# Fitting a helical minibinder to a DUF4168 protein

An oily surface bordered by charges poses a chemical problem: a binder has to cover the nonpolar side chains while leaving the polar ones access to water or to new partners. The site on this DUF4168 domain-containing protein from Christiangramia posed that problem, with methionines, leucines and phenylalanines lying among glutamines and arginines.

Target sequence: MKNVVSSLLLILAMGIMPGNAQNTQMPQQQKVEVNDAELAKFAEAFQKMRLANQEAQQKMMQIIQEKGMELQRFNEVHQAQQNPDSDVKMTADEKEKYKEIVAEFQALQPSFQKRMEDIISESGLTVDRYQELAMALRSDQELQQRLKDILQK

Starting minibinder, 73 residues: NFYRLIAEVLEIDAILDDDDPYAKFFDIAIRKADKDKNFVKAFIPFFLMSGNIDREEIIEYLEEIAKEIEEEE

Predicted starting complex, target first:
Amino acid sequence: MKNVVSSLLLILAMGIMPGNAQNTQMPQQQKVEVNDAELAKFAEAFQKMRLANQEAQQKMMQIIQEKGMELQRFNEVHQAQQNPDSDVKMTADEKEKYKEIVAEFQALQPSFQKRMEDIISESGLTVDRYQELAMALRSDQELQQRLKDILQK
Amino acid sequence: NFYRLIAEVLEIDAILDDDDPYAKFFDIAIRKADKDKNFVKAFIPFFLMSGNIDREEIIEYLEEIAKEIEEEE
């Protein structure tokens, strides 16, 4: 039984499907044209977005702790609220704490959203263009490699 | 949309780490973010806080929620 880990990417467990399709790669062609200068702007925005994401996660965990609910219990209660078939029993105190935590999560959203949008625009991209490049990365392995090369520097 | 931006960061990290199953999962979250804030709202806090839940269990749970959201209307 593992303790809670804050890293979003480290929570990824290995999926064991027959994961070796022999024809894994060749993405179909729907490339977005991106020159090196624009990709550098995307890389700068992305690195700052990672930091903002980590800060949001840390703040959300702090809210849970300050309200006096243990993280594992919050996860159980949260699952019960999202699944009507759940048998999880909640005390009146837990119901109140959970509602307060969710309300504080909601209160965070406008300022973090504005901060993330400002990160993108200050790096020289519109939000739409940033998201278009993010979508292109899903299937453009050359773009992925170009981005990896920039981020190593 | 705040949760969409978060999901995109997670997707890019998964792509750069060659974690295809998780990248596909975040792609689902991104496509739903603008259509149903309840789905993204439920997904992101649960995922961010659920370090003790098996990866397969998380994926299965989120797929169930996505189906319920699509059928809700």

All structures were generated by a model and all binding effects were predicted from them, so nothing here was measured. A script chose the swaps, which were always in the binder, and each design was compared with the baseline, the best design up to that point.

## The start of helix 1

The first design combined L5→Y, I6→A and K37→P. In helix 1, L5 had rested on target M49 and M116, and I6 on target M116; K37 had no lasting contact. The design ranked higher and became the baseline. In a shifted pose, Y5 kept both methionines, reached target Q113 and V127, and hydrogen-bonded to target E117, while A6's backbone bonded to target N53. Tyrosine plausibly suited this spot by offering a ring to the methionines and a hydroxyl to the acid, although its share of the gain was not isolated.

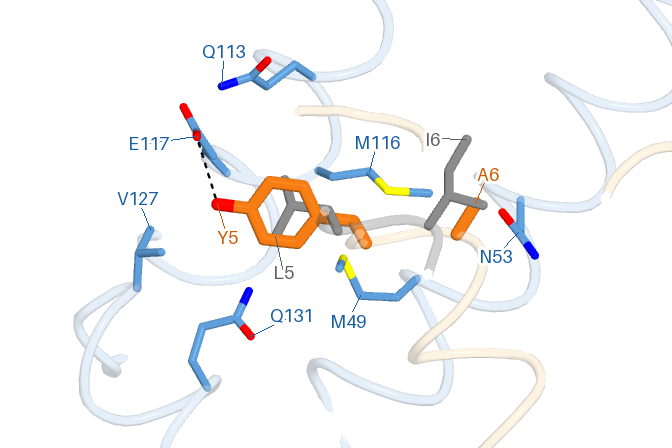
L5→Y and I6→A near target M49, N53, M116 and E117, with old side chains gray, new ones orange and target residues blue. These views use one predicted model apiece and draw its polar contacts as dashes; the discussion ignores those that don't recur across predictions.

Next came F2→V, K24→Q and F25→I. F2 had nestled against target A56, F112, Q113 and M116. In helix 2, F25 had covered target L9 and L12, and K24 was free. The predicted effect was negative. Q24 found target L12, but V2 lost target A56 and M116, and I25 made no steady contact. The smaller side chains probably could not cover what the rings had.

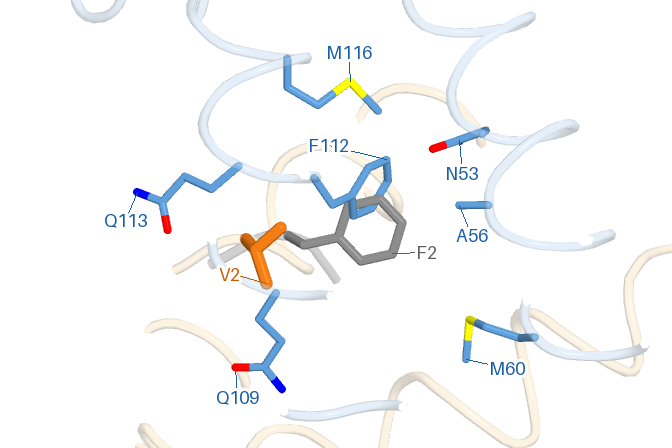
F2→V beside target A56, F112, Q113 and M116.

Another design carried F2→L, Y3→A, I53→D and E73→Y. Besides F2's patch, this involved Y3's contacts with target M60 and Q109 and loop residue I53's light touch on target V5; E73 had no partner. It ranked far lower. No reliable pose emerged, so the loss of neighboring aromatic rings was only a suspected cause.

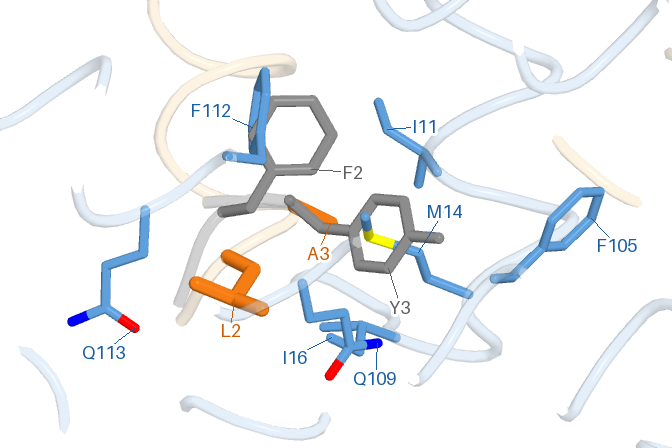
F2→L and Y3→A with target F105, Q109, F112 and Q113.

## Helices 2 and 3 and the binder's tail

D27→E and K41→N altered a salt bridge from helix 2 to target R138 and a helix 3 residue whose backbone bonded to target H78. The pair was computed to be favorable and joined the baseline. E27 touched the arginine without a salt bridge, and N41 kept the backbone bond. Elsewhere, binder R4 no longer sat near the like charge of target R138, and binder I44 met target H78. These changes may have helped, but the swapped residues' own contacts did not explain the gain.

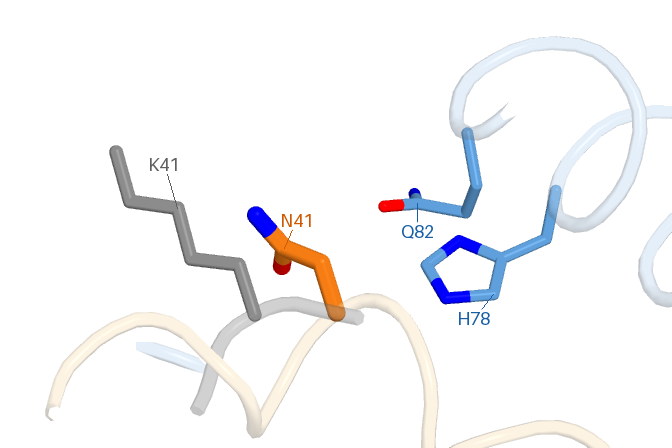
K41→N next to target H78 and Q82.

At the binder's C-terminus, E72→N and E73→S replaced acids that had no regular contact with the target. The ranking was essentially unchanged, and the baseline stayed. The new residues made no steady contacts either, suggesting that the tail contributed little.

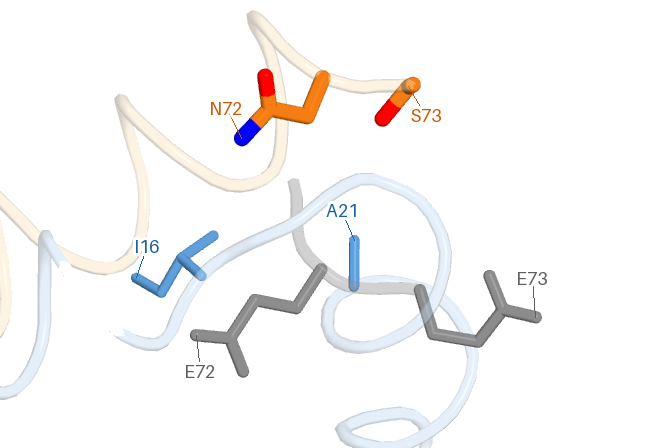
E72→N and E73→S with target I16 and A21, the old binder overlaid on the new pose.

## The nonpolar patches and their rims

F2→Y arrived with N41→T, I44→V and E73→L. F2 had occupied its patch around target F112, N41 had bonded to target H78, and I44 had leaned on target F74, H78 and F105; E73 was free. The predicted effect was neutral, so none was kept. Y2 retained most of the patch and hydrogen-bonded to target N53, while T41 and V44 only grazed the surface. Either ring seemed acceptable at position 2, though gains and losses may have canceled.

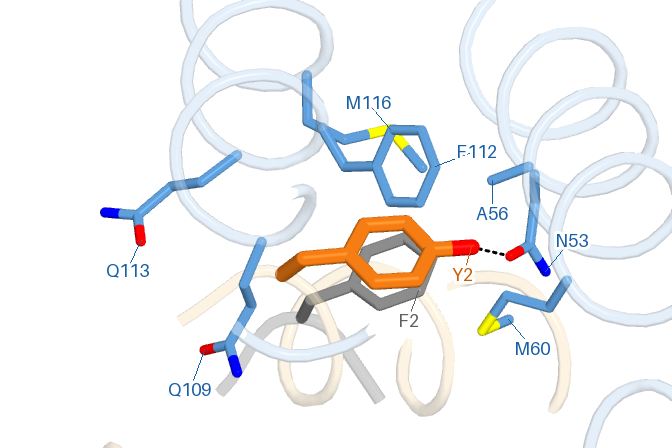
F2→Y among target N53, A56, M60, F112 and M116.

The following design made I12→L, V40→D and P45→S. I12 had sat on target F46 and L137, P45 on target N75 and H78, and V40 on nothing consistently. It ranked level with the baseline and was set aside. L12 added target F42 and L147, S45 hydrogen-bonded to target N75, and D40 brushed target Q109. Leucine presumably preserved isoleucine's nonpolar role, but binder Y5 and I15 lost contacts as the pose moved.

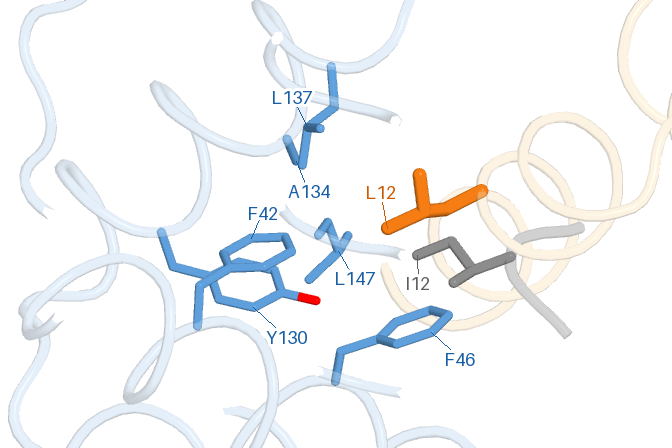
I12→L against target F42, F46, L137 and L147.

E11→W, I44→F and M49→Q were tried together. E11 had formed a salt bridge with target R138, I44 had contacted target F74, H78 and F105, and binder M49 had skimmed target Q57 and N75. The design was predicted to bind worse. W11 lay on target L137 and R138 and Q49 on target L71, but F44 had no lasting partner. The added bulk may have displaced the binder, since its I15 also came off target L137 and R138.

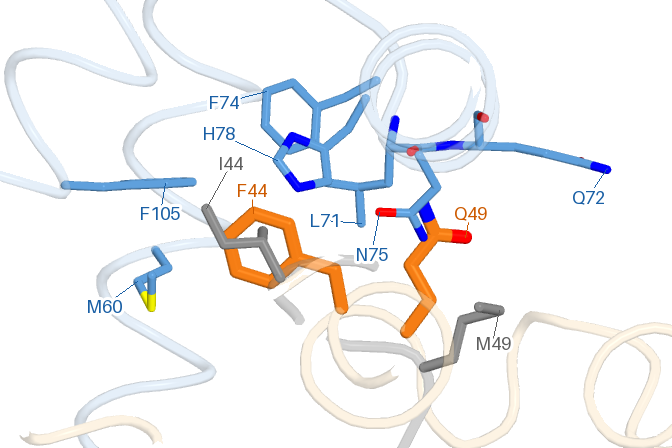
I44→F and M49→Q near target L71, F74, H78 and F105.

L16→R, paired with E73→D in the free tail, replaced a helix 1 leucine that had touched target F46, L147 and K148. The ranking hardly moved, and neither swap was retained. R16 gave up those partners for target L151 and came close to the positive charge of target R50. The contacts did not explain why this cost so little.

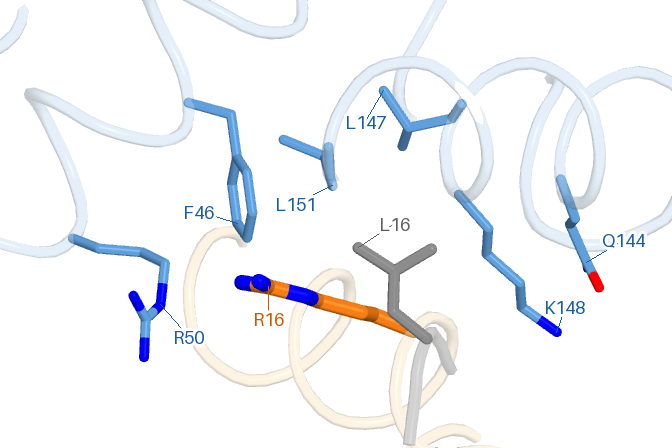
L16→R with target F46, R50, L147, K148 and L151.

Within helix 1, R4→Y, A6→M and E11→A came next. R4 had just reached target Q131, A6 had just reached target N53, and E11 held its salt bridge to target R138. The combination was computed to be strongly unfavorable. Y4 hydrogen-bonded to target R138 and M6 pressed on target N53, while A11 lost touch. Binder F2 and Y5 both shed contacts, so the larger residues at 4 and 6 may have unseated the helix; the part played by A11 could not be separated.

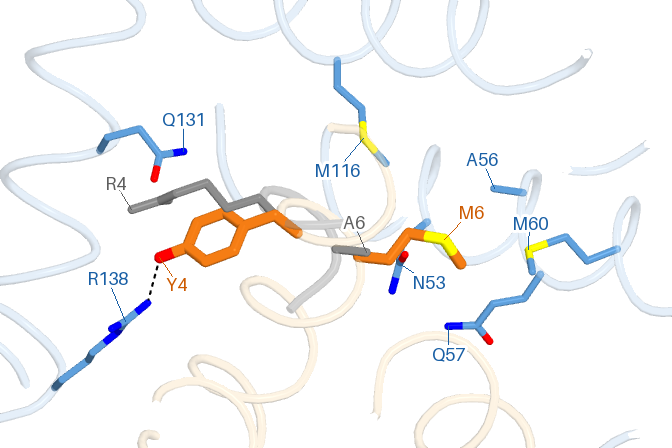
A6→M and R4→Y with target N53, Q131 and R138.

I30→V, K35→A and M49→F changed more peripheral residues. I30 had grazed target R138, K35 was free in a loop, and binder M49 had lightly met target Q57 and N75. The predicted effect was negligible, and the baseline stood. V30 and A35 behaved like their predecessors, while F49 spread over target M61, L71 and N75. Binder P45 and L48 lost target N75 and L71, respectively, so the ring may merely have taken over its neighbors' work.

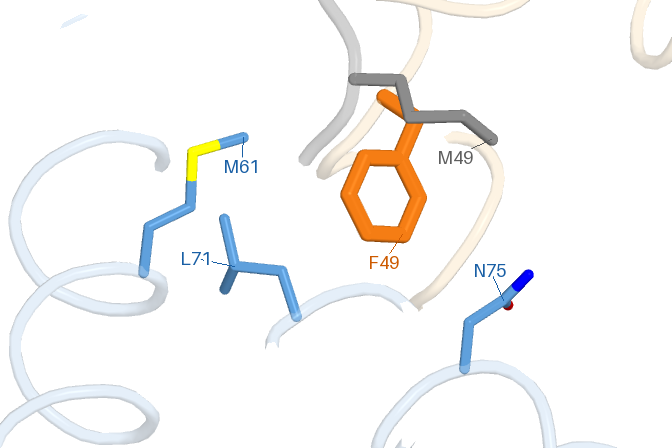
M49→F beside target M61, L71 and N75.

F2→N, I15→F and P45→Q each altered an established contact: F2 around target F112 and M116, I15 on target L137, R138 and Q144, and P45 on target N75 and H78. The design ranked much worse. The model could not place it with confidence. A small amide at position 2 would cover that oily patch poorly, but the other swaps could also have been responsible.

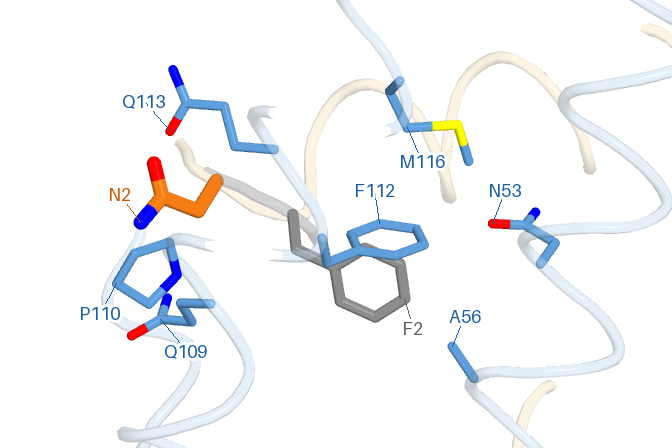
F2→N with target A56, F112, Q113 and M116.

## Helix 3 and the middle of helix 1

D18→E and L48→K involved a loop salt bridge to target K148 and a leucine that lay on target M60, L71 and F74, with its backbone bonded to target Q57. This design ranked lower. E18 preserved the bridge, whereas K48 made no steady contact. The likelier cause was the lysine, whose charge would be costly to bury among nonpolar side chains.

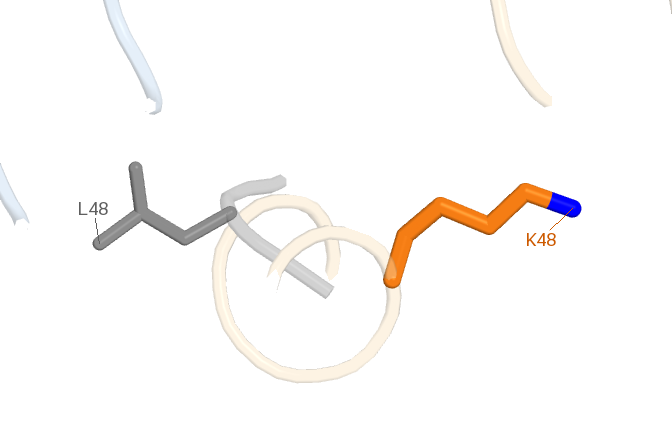
L48→K, with the old binder overlaid on the new pose and no target residue near enough to draw.

N1→S, E11→L, I30→V and F47→W formed the next design. N1 had brushed target Q109 and Q113, E11 had paired with target R138, and I30 had grazed that arginine. F47 had covered target N53, A56, Q57 and M60. The design was predicted to bind better and became the baseline. W47 kept the last three partners and hydrogen-bonded to target N53, while S1, L11 and V30 touched only lightly. Binder E8 also gained a hydrogen bond to target Q131. Tryptophan's broad ring and NH donor plausibly suited this mixed surface, though no swap was isolated. The salt bridge from position 11 was evidently dispensable here.

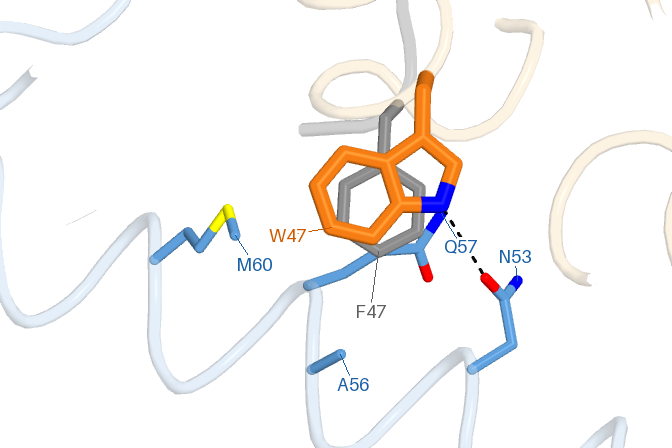
F47→W against target N53, A56, Q57 and M60.

On this baseline, I12→L was combined with R31→Q, K35→P and I65→T. I12 had contacted target F42, F46, A134 and L137, and R31 target M26 and P27. K35 was free, and I65 in helix 4 barely met target L12. The predicted effect was strongly negative. Binder L12 lost target A134, Q31 and P35 had no steady partners, and T65 touched target L9. Since I12→L had been tolerated earlier, the lost arginine contacts or a fold disturbed by P35 or T65 seemed likelier causes.

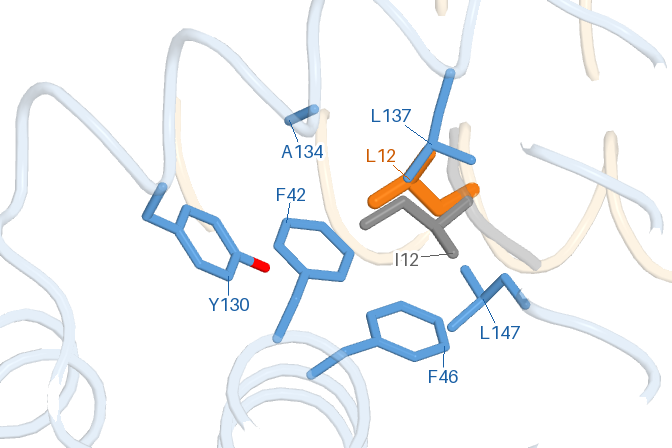
I12→L with target F42, F46, A134 and L137.

I12→L then appeared with W47→F and M49→F. I12 had the same partners as before, W47 had its hydrogen bond to target N53, and binder M49 now lay on target M1 and L71. The design ranked worse. L12 kept all of isoleucine's partners, but F47 could not form the ring's hydrogen bond, and F49 exchanged target M1 for N75. This pointed toward helix 3.

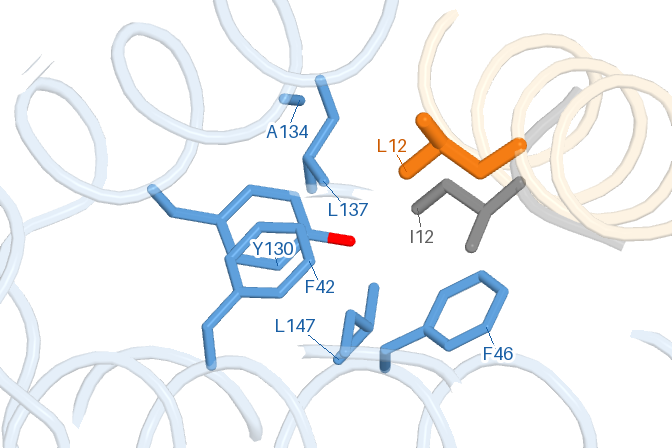
I12→L amid target F42, F46, Y130, A134 and L137.

P45→S and M49→F left the tryptophan in place. P45 had touched target V4, N75 and H78, and binder M49 target M1 and L71. The pair was computed to be unfavorable. S45 kept only a hydrogen bond to target N75, and F49 again lost target M1. Both swaps had appeared in neutral designs before, so their cost may have depended on the newer pose, in which the original residues met the target's N-terminus.

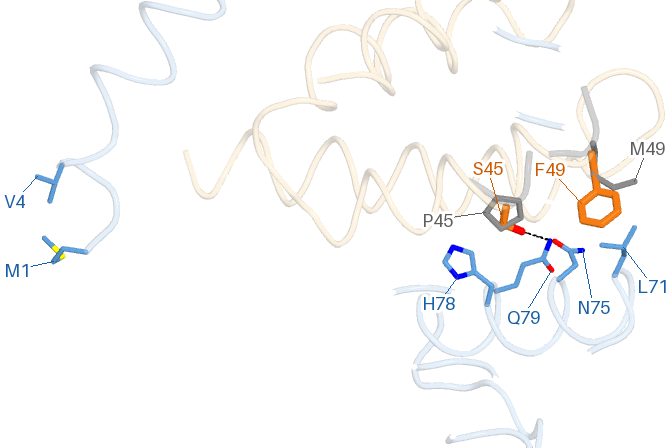
M49→F and P45→S near target M1, V4, L71 and N75.

W47→F and M49→F were also tested with I12 intact, replacing the residues that held target N53 and M1. The design ranked lower. F47 still covered the same patch but without the bond to target N53, and F49 lay on target L71, F74 and N75. Binder E8 also lost target Q131. The pair therefore lowered the ranking without I12→L, although the shares of the two swaps remained unresolved.

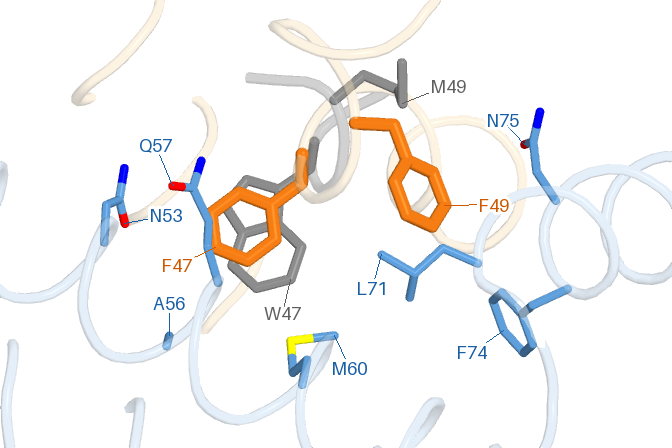
W47→F and M49→F with target N53, Q57, M60, L71 and F74.

## The whole interface

The best design overall carried N1→S, L5→Y, I6→A, E11→L, D27→E, I30→V, K37→P, K41→N and F47→W. It ranked far higher than the start, and its predicted interface was confident.

Final sequence: SFYRYAAEVLLIDAILDDDDPYAKFFEIAVRKADKDPNFVNAFIPFWLMSGNIDREEIIEYLEEIAKEIEEEE

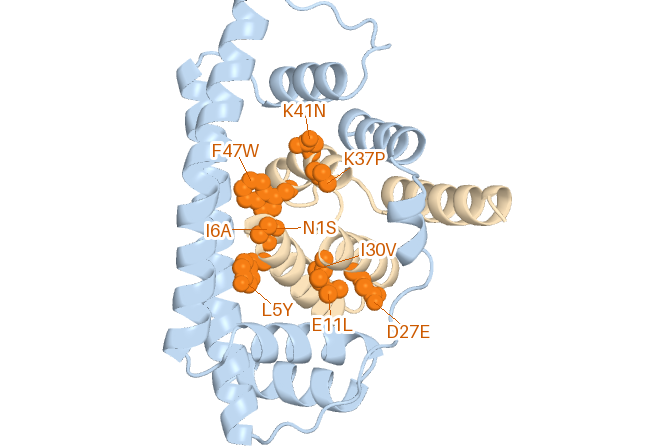
The final complex, with the target pale blue, the binder pale orange and side chains that differ from the start as orange spheres.

The predictions favored a binder whose helices 1 and 3 carried the interface. On helix 1, that meant an aromatic ring at position 2 against target F112 and M116, tyrosine at 5 reaching from target M49 to E117, and isoleucine or perhaps leucine at 12 against target F42, F46 and L137. On helix 3, it meant tryptophan at 47 bridging target M60 and N53, a nonpolar residue at 48 against target L71 and F74, and, in the final pose, proline at 45 and methionine at 49. Around these, binder D13 paired with target R50, D18 with target K148, and D20 and E27 with target R138.

Because swaps came in groups, these preferences remained inferences. The predictions argued against losing the ring at position 2, placing a positive charge at 48, or enlarging 6 and 44. Overall, they favored nonpolar side chains that fitted the oily patches, hydrogen-bonding rings where those patches met polar residues, and acids facing the positive rim.